Student: The target is a putative pre-16S rRNA nuclease from Alphaproteobacteria.

Target sequence: MENPVDLETLKSLHQRGKRLFGIDPGTKTIGIAVCDGGLSIATPYHTIRRTKYTADVIELARMVEIENVYGLVVGLPLNMDGSEGPRAQSSRAFIRNLRGKLDLPLALQDERLSTVTAHEAMSEAGVRYKKRMENIDAAAAAVILQTALDRMARL

Starting minibinder: NDPEEEFERLERKAEGSGNPLKEFVVDLYKRLRRKLKGMSKKERRESLREFFRRFKKVFDDEDVKELLDEMQKIIEREIQ

Folding the sequences together gives this model.
Amino acid sequence: MENPVDLETLKSLHQRGKRLFGIDPGTKTIGIAVCDGGLSIATPYHTIRRTKYTADVIELARMVEIENVYGLVVGLPLNMDGSEGPRAQSSRAFIRNLRGKLDLPLALQDERLSTVTAHEAMSEAGVRYKKRMENIDAAAAAVILQTALDRMARL
Amino acid sequence: NDPEEEFERLERKAEGSGNPLKEFVVDLYKRLRRKLKGMSKKERRESLREFFRRFKKVFDDEDVKELLDEMQKIIEREIQ
């Protein structure tokens, strides 16, 4: 079975107690959220400050092991008209770079409107502190993951 | 004291603060509150403590931490 998979497939692979990460892949940072082992509640987890894709993936893989993660939900920040812009292309590149290094089931989550708008608004309003920006990335990842969890609960 | 009224007051305060992190925290907390209603008392308490622990670890902004403490107090009274 090849990535990305749909949410139905990602849900069907779940074993009790195993978790998902939500991923908001940016150019300078990767926002990460985690859920509970019952796939109910997403919370912000960590923000990786990106250096090289290989180093970034190694750091992610360590956290996957620590948190008993079986799969990933990766944000796909489409333009409002449904086309792919630079951030969406970056998300797809991120997924390609995972191959052979972290081979977990992975689903895409469409980020239009709520996630993009919130992320942009927070960046513009709260640019004052680098720490605040890192918190925003992890918070955005939590929204991405929670949206996917809510959708999976309805399946 | 009415937990729903206390939460609504915190929500309005967060919206009026101009701090988008506070507004975002309130939204995630509303999602948590809905999920907790289907759990046993013990499970709710454990999930709540874990949620606030992780959130405080990620959000070390003093204003956000204060909001989280106020929200945690309301929920812990609600599930007593």

Tutor: All the structures and binding outcomes we discuss are computed predictions, not measurements.

Student: What happens when the binder's Leu21 goes to Ser?

Tutor: The starting design has no reliable placement on the target, so Leu21 has no contacts to describe. The mutation is predicted to impair binding. The variant is not reliably placed either, leaving the cause unclear.

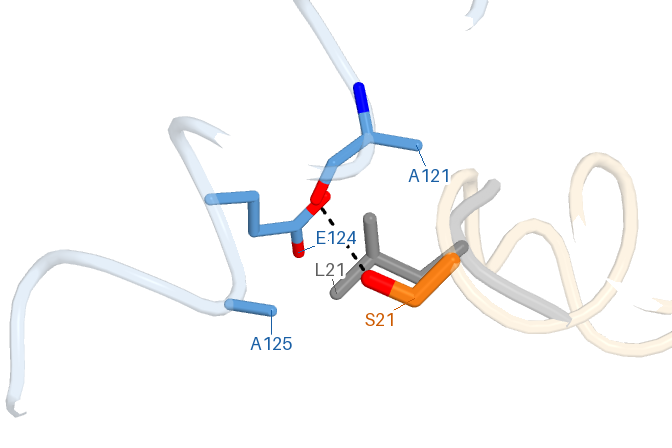
Leu21 to Ser, with the old binder overlaid on the new pose: old side chain gray, new one orange, and target Ala121, Glu124 and Ala125 blue. These views use one predicted model apiece and draw its polar contacts as dashes; the text follows the consensus of the predictions, so the two can differ.

Student: And the binder's Arg31 to Lys?

Tutor: Arg31 likewise has no assignable partners. Predicted binding is essentially unchanged. The swap keeps the positive charge, and the binder's position remains uncertain.

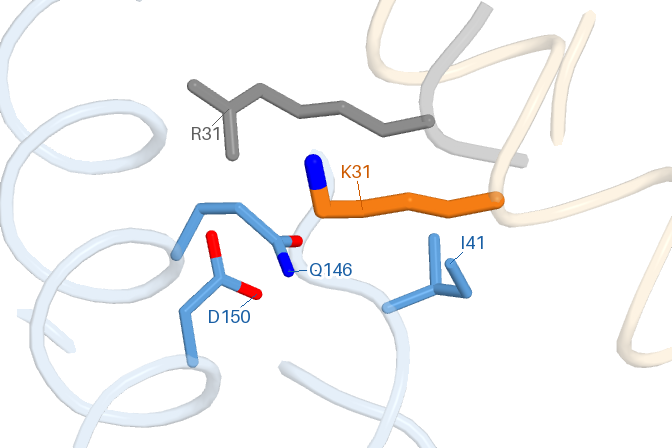
Arg31 to Lys, with target Ile41, Gln146 and Asp150.

Student: What about Glu4 to Asp together with Leu21 to Ser?

Tutor: These lie in the binder's first and second helices, with no dependable contacts. Together they are predicted to impair binding. No clear pose emerges to explain it, and the starting design stays.

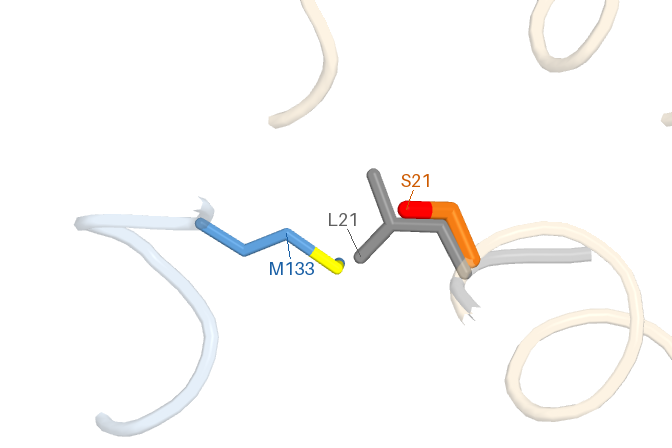
Leu21 to Ser, with target Met133 and the old binder overlaid on the new pose.

Student: How does Leu28 to Met fare?

Tutor: Leu28 is in the second helix, its partners also unknown. This step is predicted to improve binding and becomes the best design so far. The binder now has a credible pose, with Met28 against the target's Gln146. The flexible, unbranched side chain may help the helix settle.

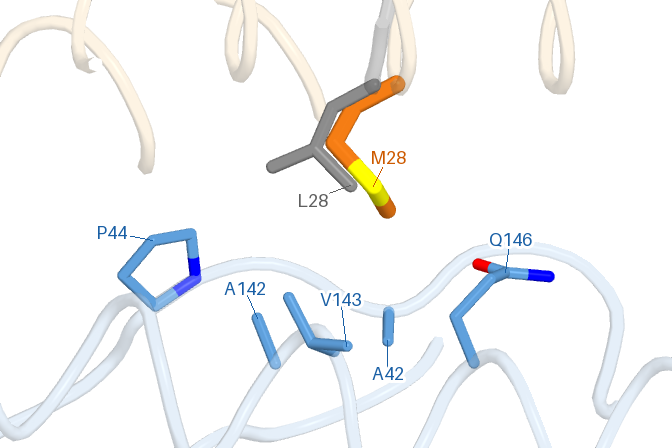
Leu28 to Met, with target Ala142, Val143 and Gln146.

Student: With Met28 in place, what does Phe55 to Met do?

Tutor: Phe55, in the third helix, rests on the target's Thr43 and Pro44. The prediction hardly moves, so Phe stays. Met55 touches only Pro44, while the binder's Phe51 picks up Thr43, perhaps compensating.

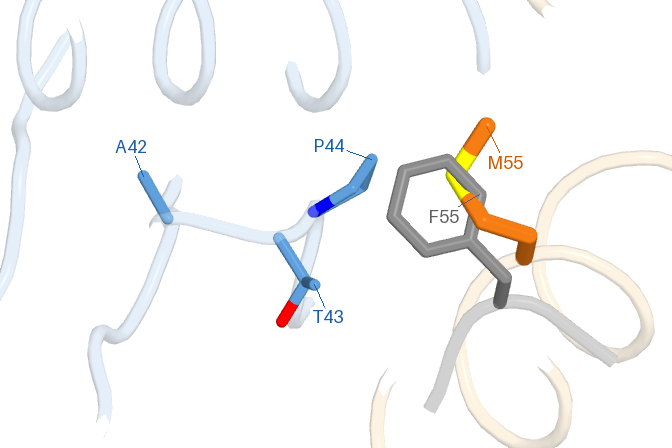
Phe55 to Met, with target Ala42, Thr43 and Pro44.

Student: And Val58 to Ala, further along that helix?

Tutor: Val58 touches the target's Pro44 and Asn135, with a backbone hydrogen bond to the latter. Modelled binding stays about level, and Val is retained. Ala keeps only Pro44, but a new contact between binder Leu21 and target Met133 may offset the loss.

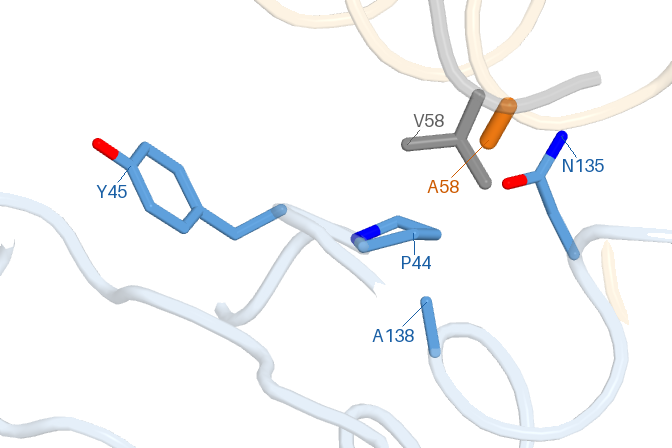
Val58 to Ala, with target Pro44, Tyr45 and Asn135.

Student: What about Arg54 to Lys?

Tutor: From the third helix, Arg54 lies against the target's Val34 and Thr43 and forms a salt bridge with its Glu67, despite the like charge of target Arg19 nearby. Lys is predicted to impair binding, and the pose becomes uncertain. Positive charge alone seems insufficient; arginine's reach and broad, hydrogen-bonding tip probably matter.

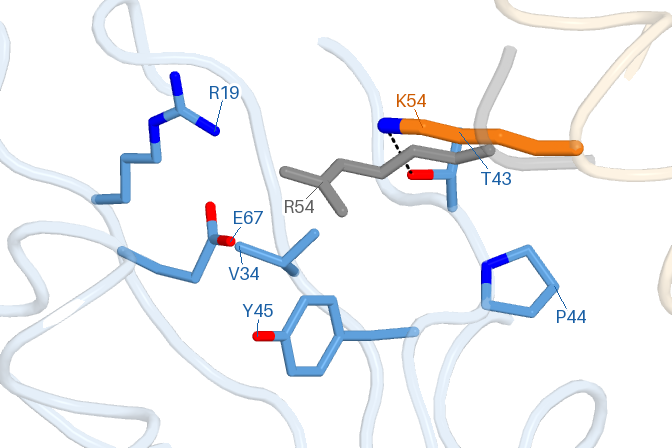
Arg54 to Lys, with target Arg19, Val34, Thr43 and Glu67.

Student: What comes of Asn19 to Met?

Tutor: This binder loop residue only grazes the target's Tyr129. Replacing it is predicted to impair binding. The binder loses its defined placement, which so faint a contact does not explain.

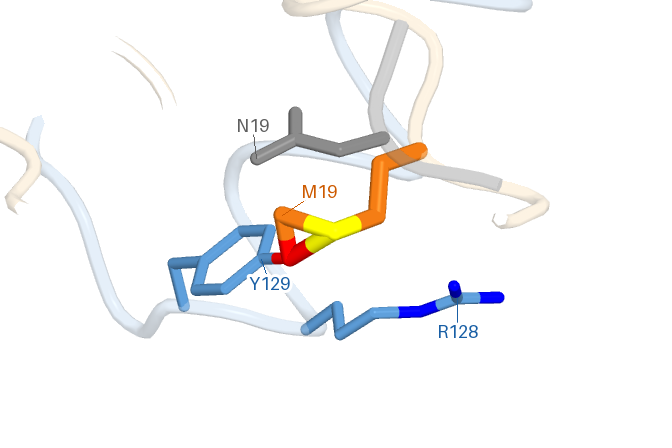
Asn19 to Met, with target Arg128 and Tyr129.

Student: And Arg31 to Phe?

Tutor: Arg31, in the second helix, now leans on the target's Gln146 and makes a salt bridge to its Asp150. The prediction is impaired binding, with no trustworthy pose. An uncharged ring cannot pair with aspartate, a likely reason.

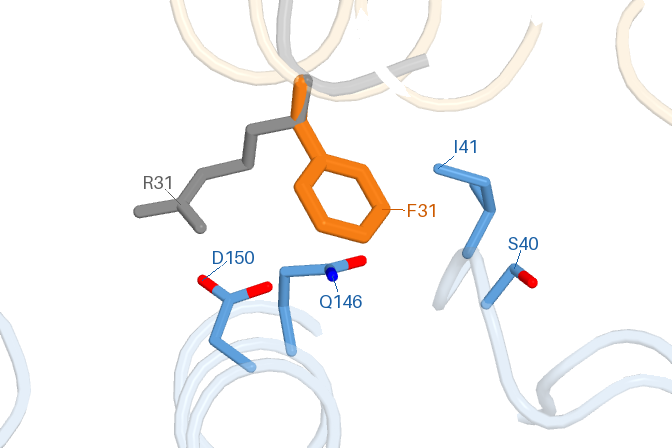
Arg31 to Phe, overlaid on the earlier pose, with target Gln146 and Asp150.

Student: Suppose Arg54 to Val comes with Phe55 to Gln?

Tutor: Between them, the old residues cover the target's Val34, Thr43 and Pro44 and pair with its Glu67. This step is predicted to impair binding severely, and no convincing pose remains. Losing a salt bridge and an aromatic surface together is plausibly costly, though the blame cannot be divided.

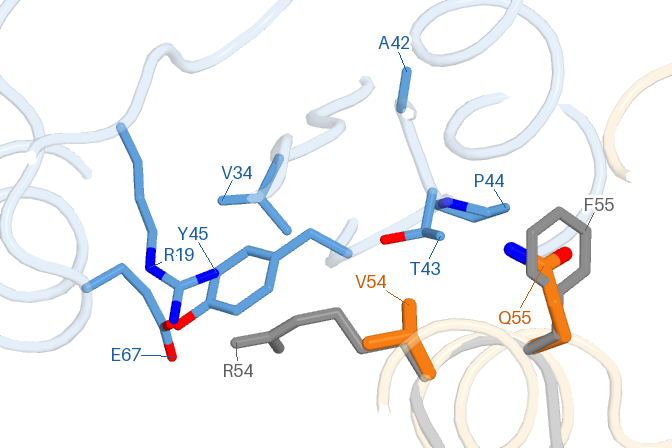
Arg54 to Val and Phe55 to Gln, overlaid on the earlier pose, with target Val34, Thr43, Pro44 and Glu67.

Student: What does Lys35 to His do?

Tutor: Lys35, in the second helix, touches the target's Ser40 and Ile41 and forms a salt bridge with its Asp150. Binding is expected to stay much the same, so Lys remains. His touches target Ser40 and Leu149 and hydrogen-bonds to Gln146 and Asp150, possibly making up for the lost bridge.

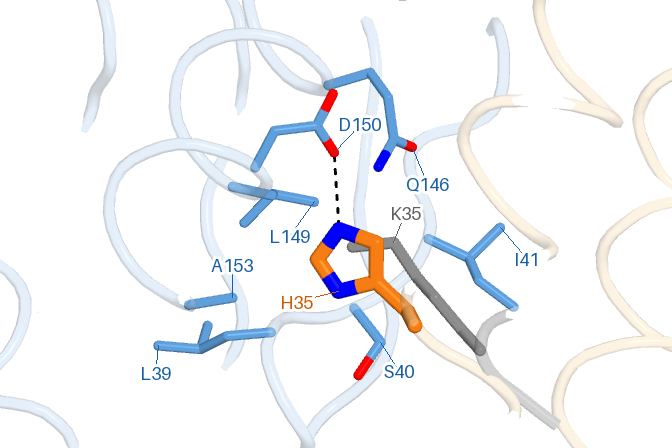
Lys35 to His, with target Ser40, Gln146, Leu149 and Asp150.

Student: What about Leu21 to Ser on the current design?

Tutor: Here Leu21 sits against the target's Met122 and Lys131. The mutation is now predicted to improve binding and is carried forward. Ser only brushes target Met133 and Glu134, but the binder's Pro20 and Phe24 both gain Met133, and Phe24 trades target Val143 for Pro44. A smaller residue may let its neighbors resettle. Since it was unfavorable in the starting design, the benefit appears to depend on Met28, even though Met28 now leaves target Gln146.

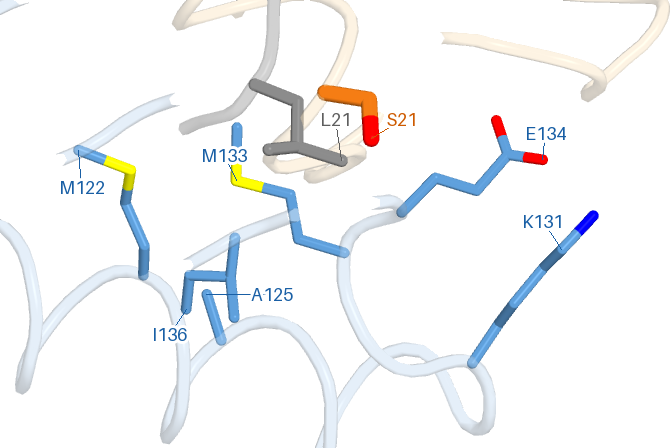
Leu21 to Ser, with target Met122, Lys131, Met133 and Glu134.

Student: And Val58 to Met?

Tutor: Val58 now meets the target's Pro44, Tyr45 and Asn135. Met is predicted to impair binding. It keeps those partners and adds target Ala138, so more contact is no guarantee. Binder Glu50 comes near the like-charged target Glu67, a possible cost.

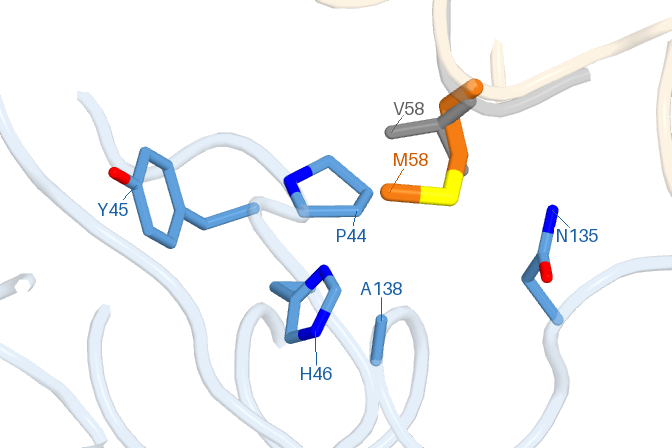
Val58 to Met, with target Pro44, Tyr45, Asn135 and Ala138.

Student: How about Pro20 to Met?

Tutor: Pro20 begins the second helix and rests on the target's Met133. The change is predicted to impair binding greatly, leaving no dependable pose. Proline's rigid ring may shape the start of this helix.

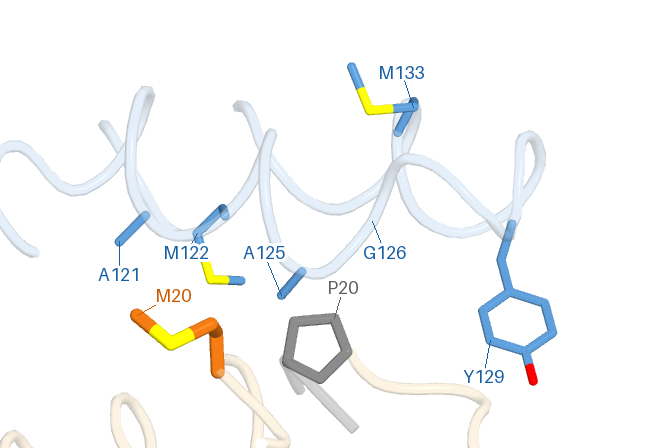
Pro20 to Met, with target Ala125, Tyr129 and Met133.

Student: And Pro20 to Val?

Tutor: Starting from that same Met133 contact, Val is also predicted to impair binding, though less heavily. The binder shifts: Val20 meets the target's Glu120 and Ala121, with a backbone hydrogen bond to its Glu124, while binder Phe24 leaves target Pro44 and Met133. Both replacements suggest that proline helps position the helix.

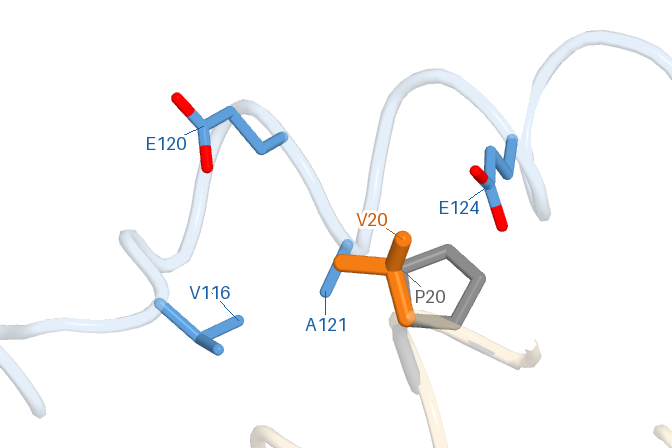
Pro20 to Val, with target Glu120, Ala121 and Glu124 and the old binder overlaid on the new pose.

Student: What happens with Leu32 to Ala?

Tutor: Leu32, in the second helix, contacts the target's Ile41. Ala is predicted to improve binding substantially, giving a new best design so far. It still touches Ile41, while the binder's Met28, Arg31 and Lys35 gain contacts with target Ala142, Gln146 and Ser40, respectively. Removing bulk probably lets the helix sit closer.

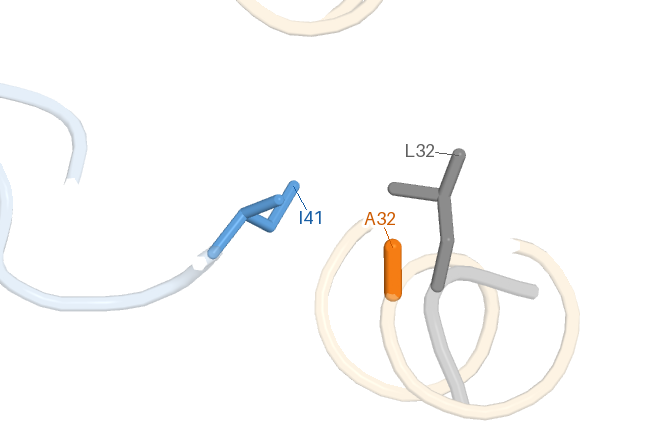
Leu32 to Ala, with target Ile41.

Student: And Glu23 to Phe combined with Phe59 to Arg?

Tutor: Glu23, in the second helix, has no consistent partner, while loop residue Phe59 lies on the target's Met133 and Glu134. The pair is predicted to impair binding sharply, and the placement becomes unreliable. Losing the ring at 59 could matter, but neither mutation is tested alone.

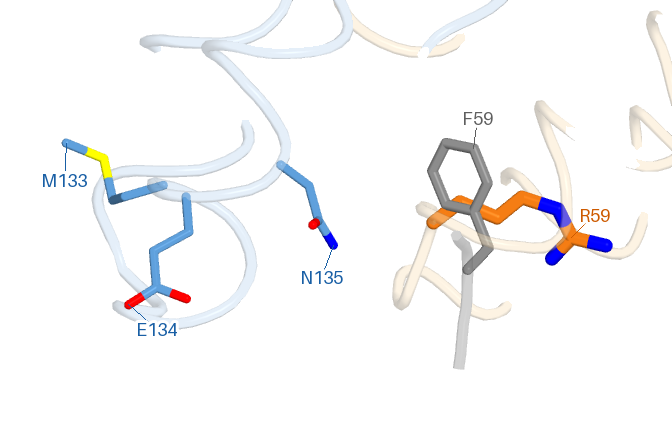
Phe59 to Arg, with target Met133, Glu134 and Asn135.

Student: What about Arg54 to Asp?

Tutor: Arg54 now spans the target's Val34, Thr43 and Tyr45, still paired with its Glu67 and near its Arg19. Reversing the charge is predicted to impair binding by a wide margin. Asp forms a salt bridge with Arg19 and keeps Val34, but loses the others, and binder Arg31 loses its bridge to target Asp150. The new attraction apparently cannot repay those losses.

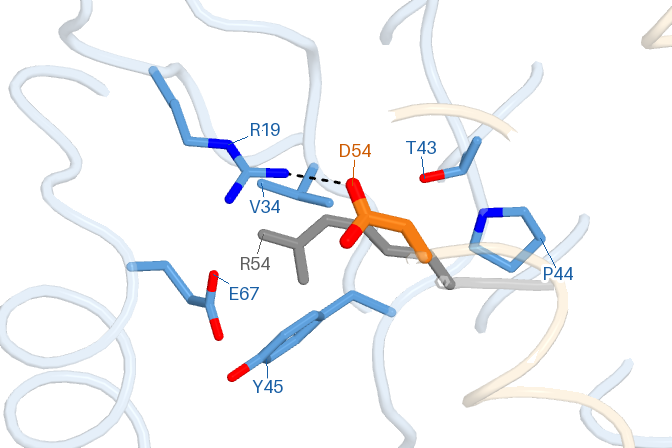
Arg54 to Asp, with target Arg19, Val34, Tyr45 and Glu67.

Student: And Ser47 to His with Asp60 to Lys?

Tutor: Ser47, in the third helix, scarcely reaches the target's Asp36 and Ile41. Loop residue Asp60 makes a backbone hydrogen bond to target Glu134, bringing negative charges together. The step is predicted to improve binding, and both mutations are kept. His47 rests against Asp36 and Ile41, and Lys60 preserves the hydrogen bond without the repulsion. Either or both could be responsible.

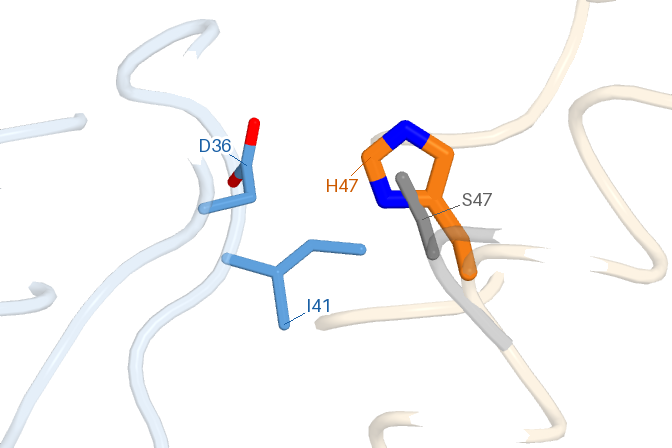
Ser47 to His, with target Asp36 and Ile41.

Student: Which design comes out best overall?

Tutor: The one combining Leu21 to Ser, Leu28 to Met, Leu32 to Ala, Ser47 to His and Asp60 to Lys. It is predicted to bind far better than the start, with a confidently modelled interface.

Its sequence: NDPEEEFERLERKAEGSGNPSKEFVVDMYKRARRKLKGMSKKERREHLREFFRRFKKVFKDEDVKELLDEMQKIIEREIQ

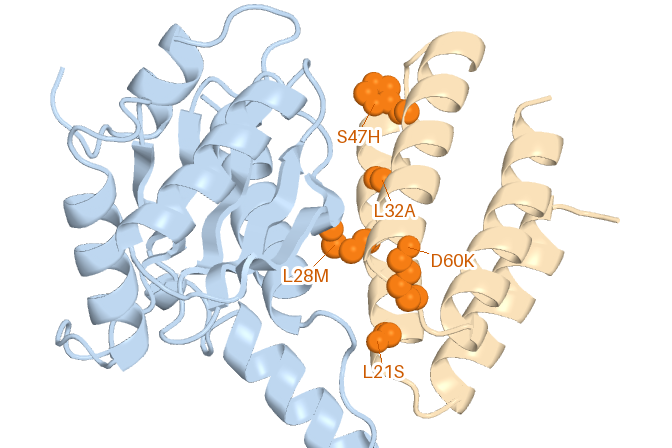
The whole final complex, with the target pale blue, the binder pale orange and side chains that differ from the start as orange spheres.

Student: So what does this target want from a binder?

Tutor: The predictions favor a nonpolar face on the second and third helices, supported by salt bridges. The binder's aromatic Phe24 sits among target Pro44, Met122, Met133, Ala139 and Val143, while its Phe51, Phe55 and Val58 cover the target strand from Thr43 to Tyr45. Rigid Pro20 on the binder meets target Tyr129, Lys131 and Met133. Binder Arg54 pairs with target Glu67, and binder Arg31 and Lys35 with target Asp150.

They also favor flexible Met at binder position 28 and, with it present, small residues at 21 and 32; Ser21 ends up hydrogen-bonded to the backbone of target Glu134. His47 and Lys60 are supported only as a pair. His at 35, Met at 55 and Ala at 58 are each tolerated.

The predictions argue against replacing the binder's Pro20 or Arg54, even with Lys for the latter, and against Phe at 31, Met at 19 or 58, or Phe23 combined with Arg59.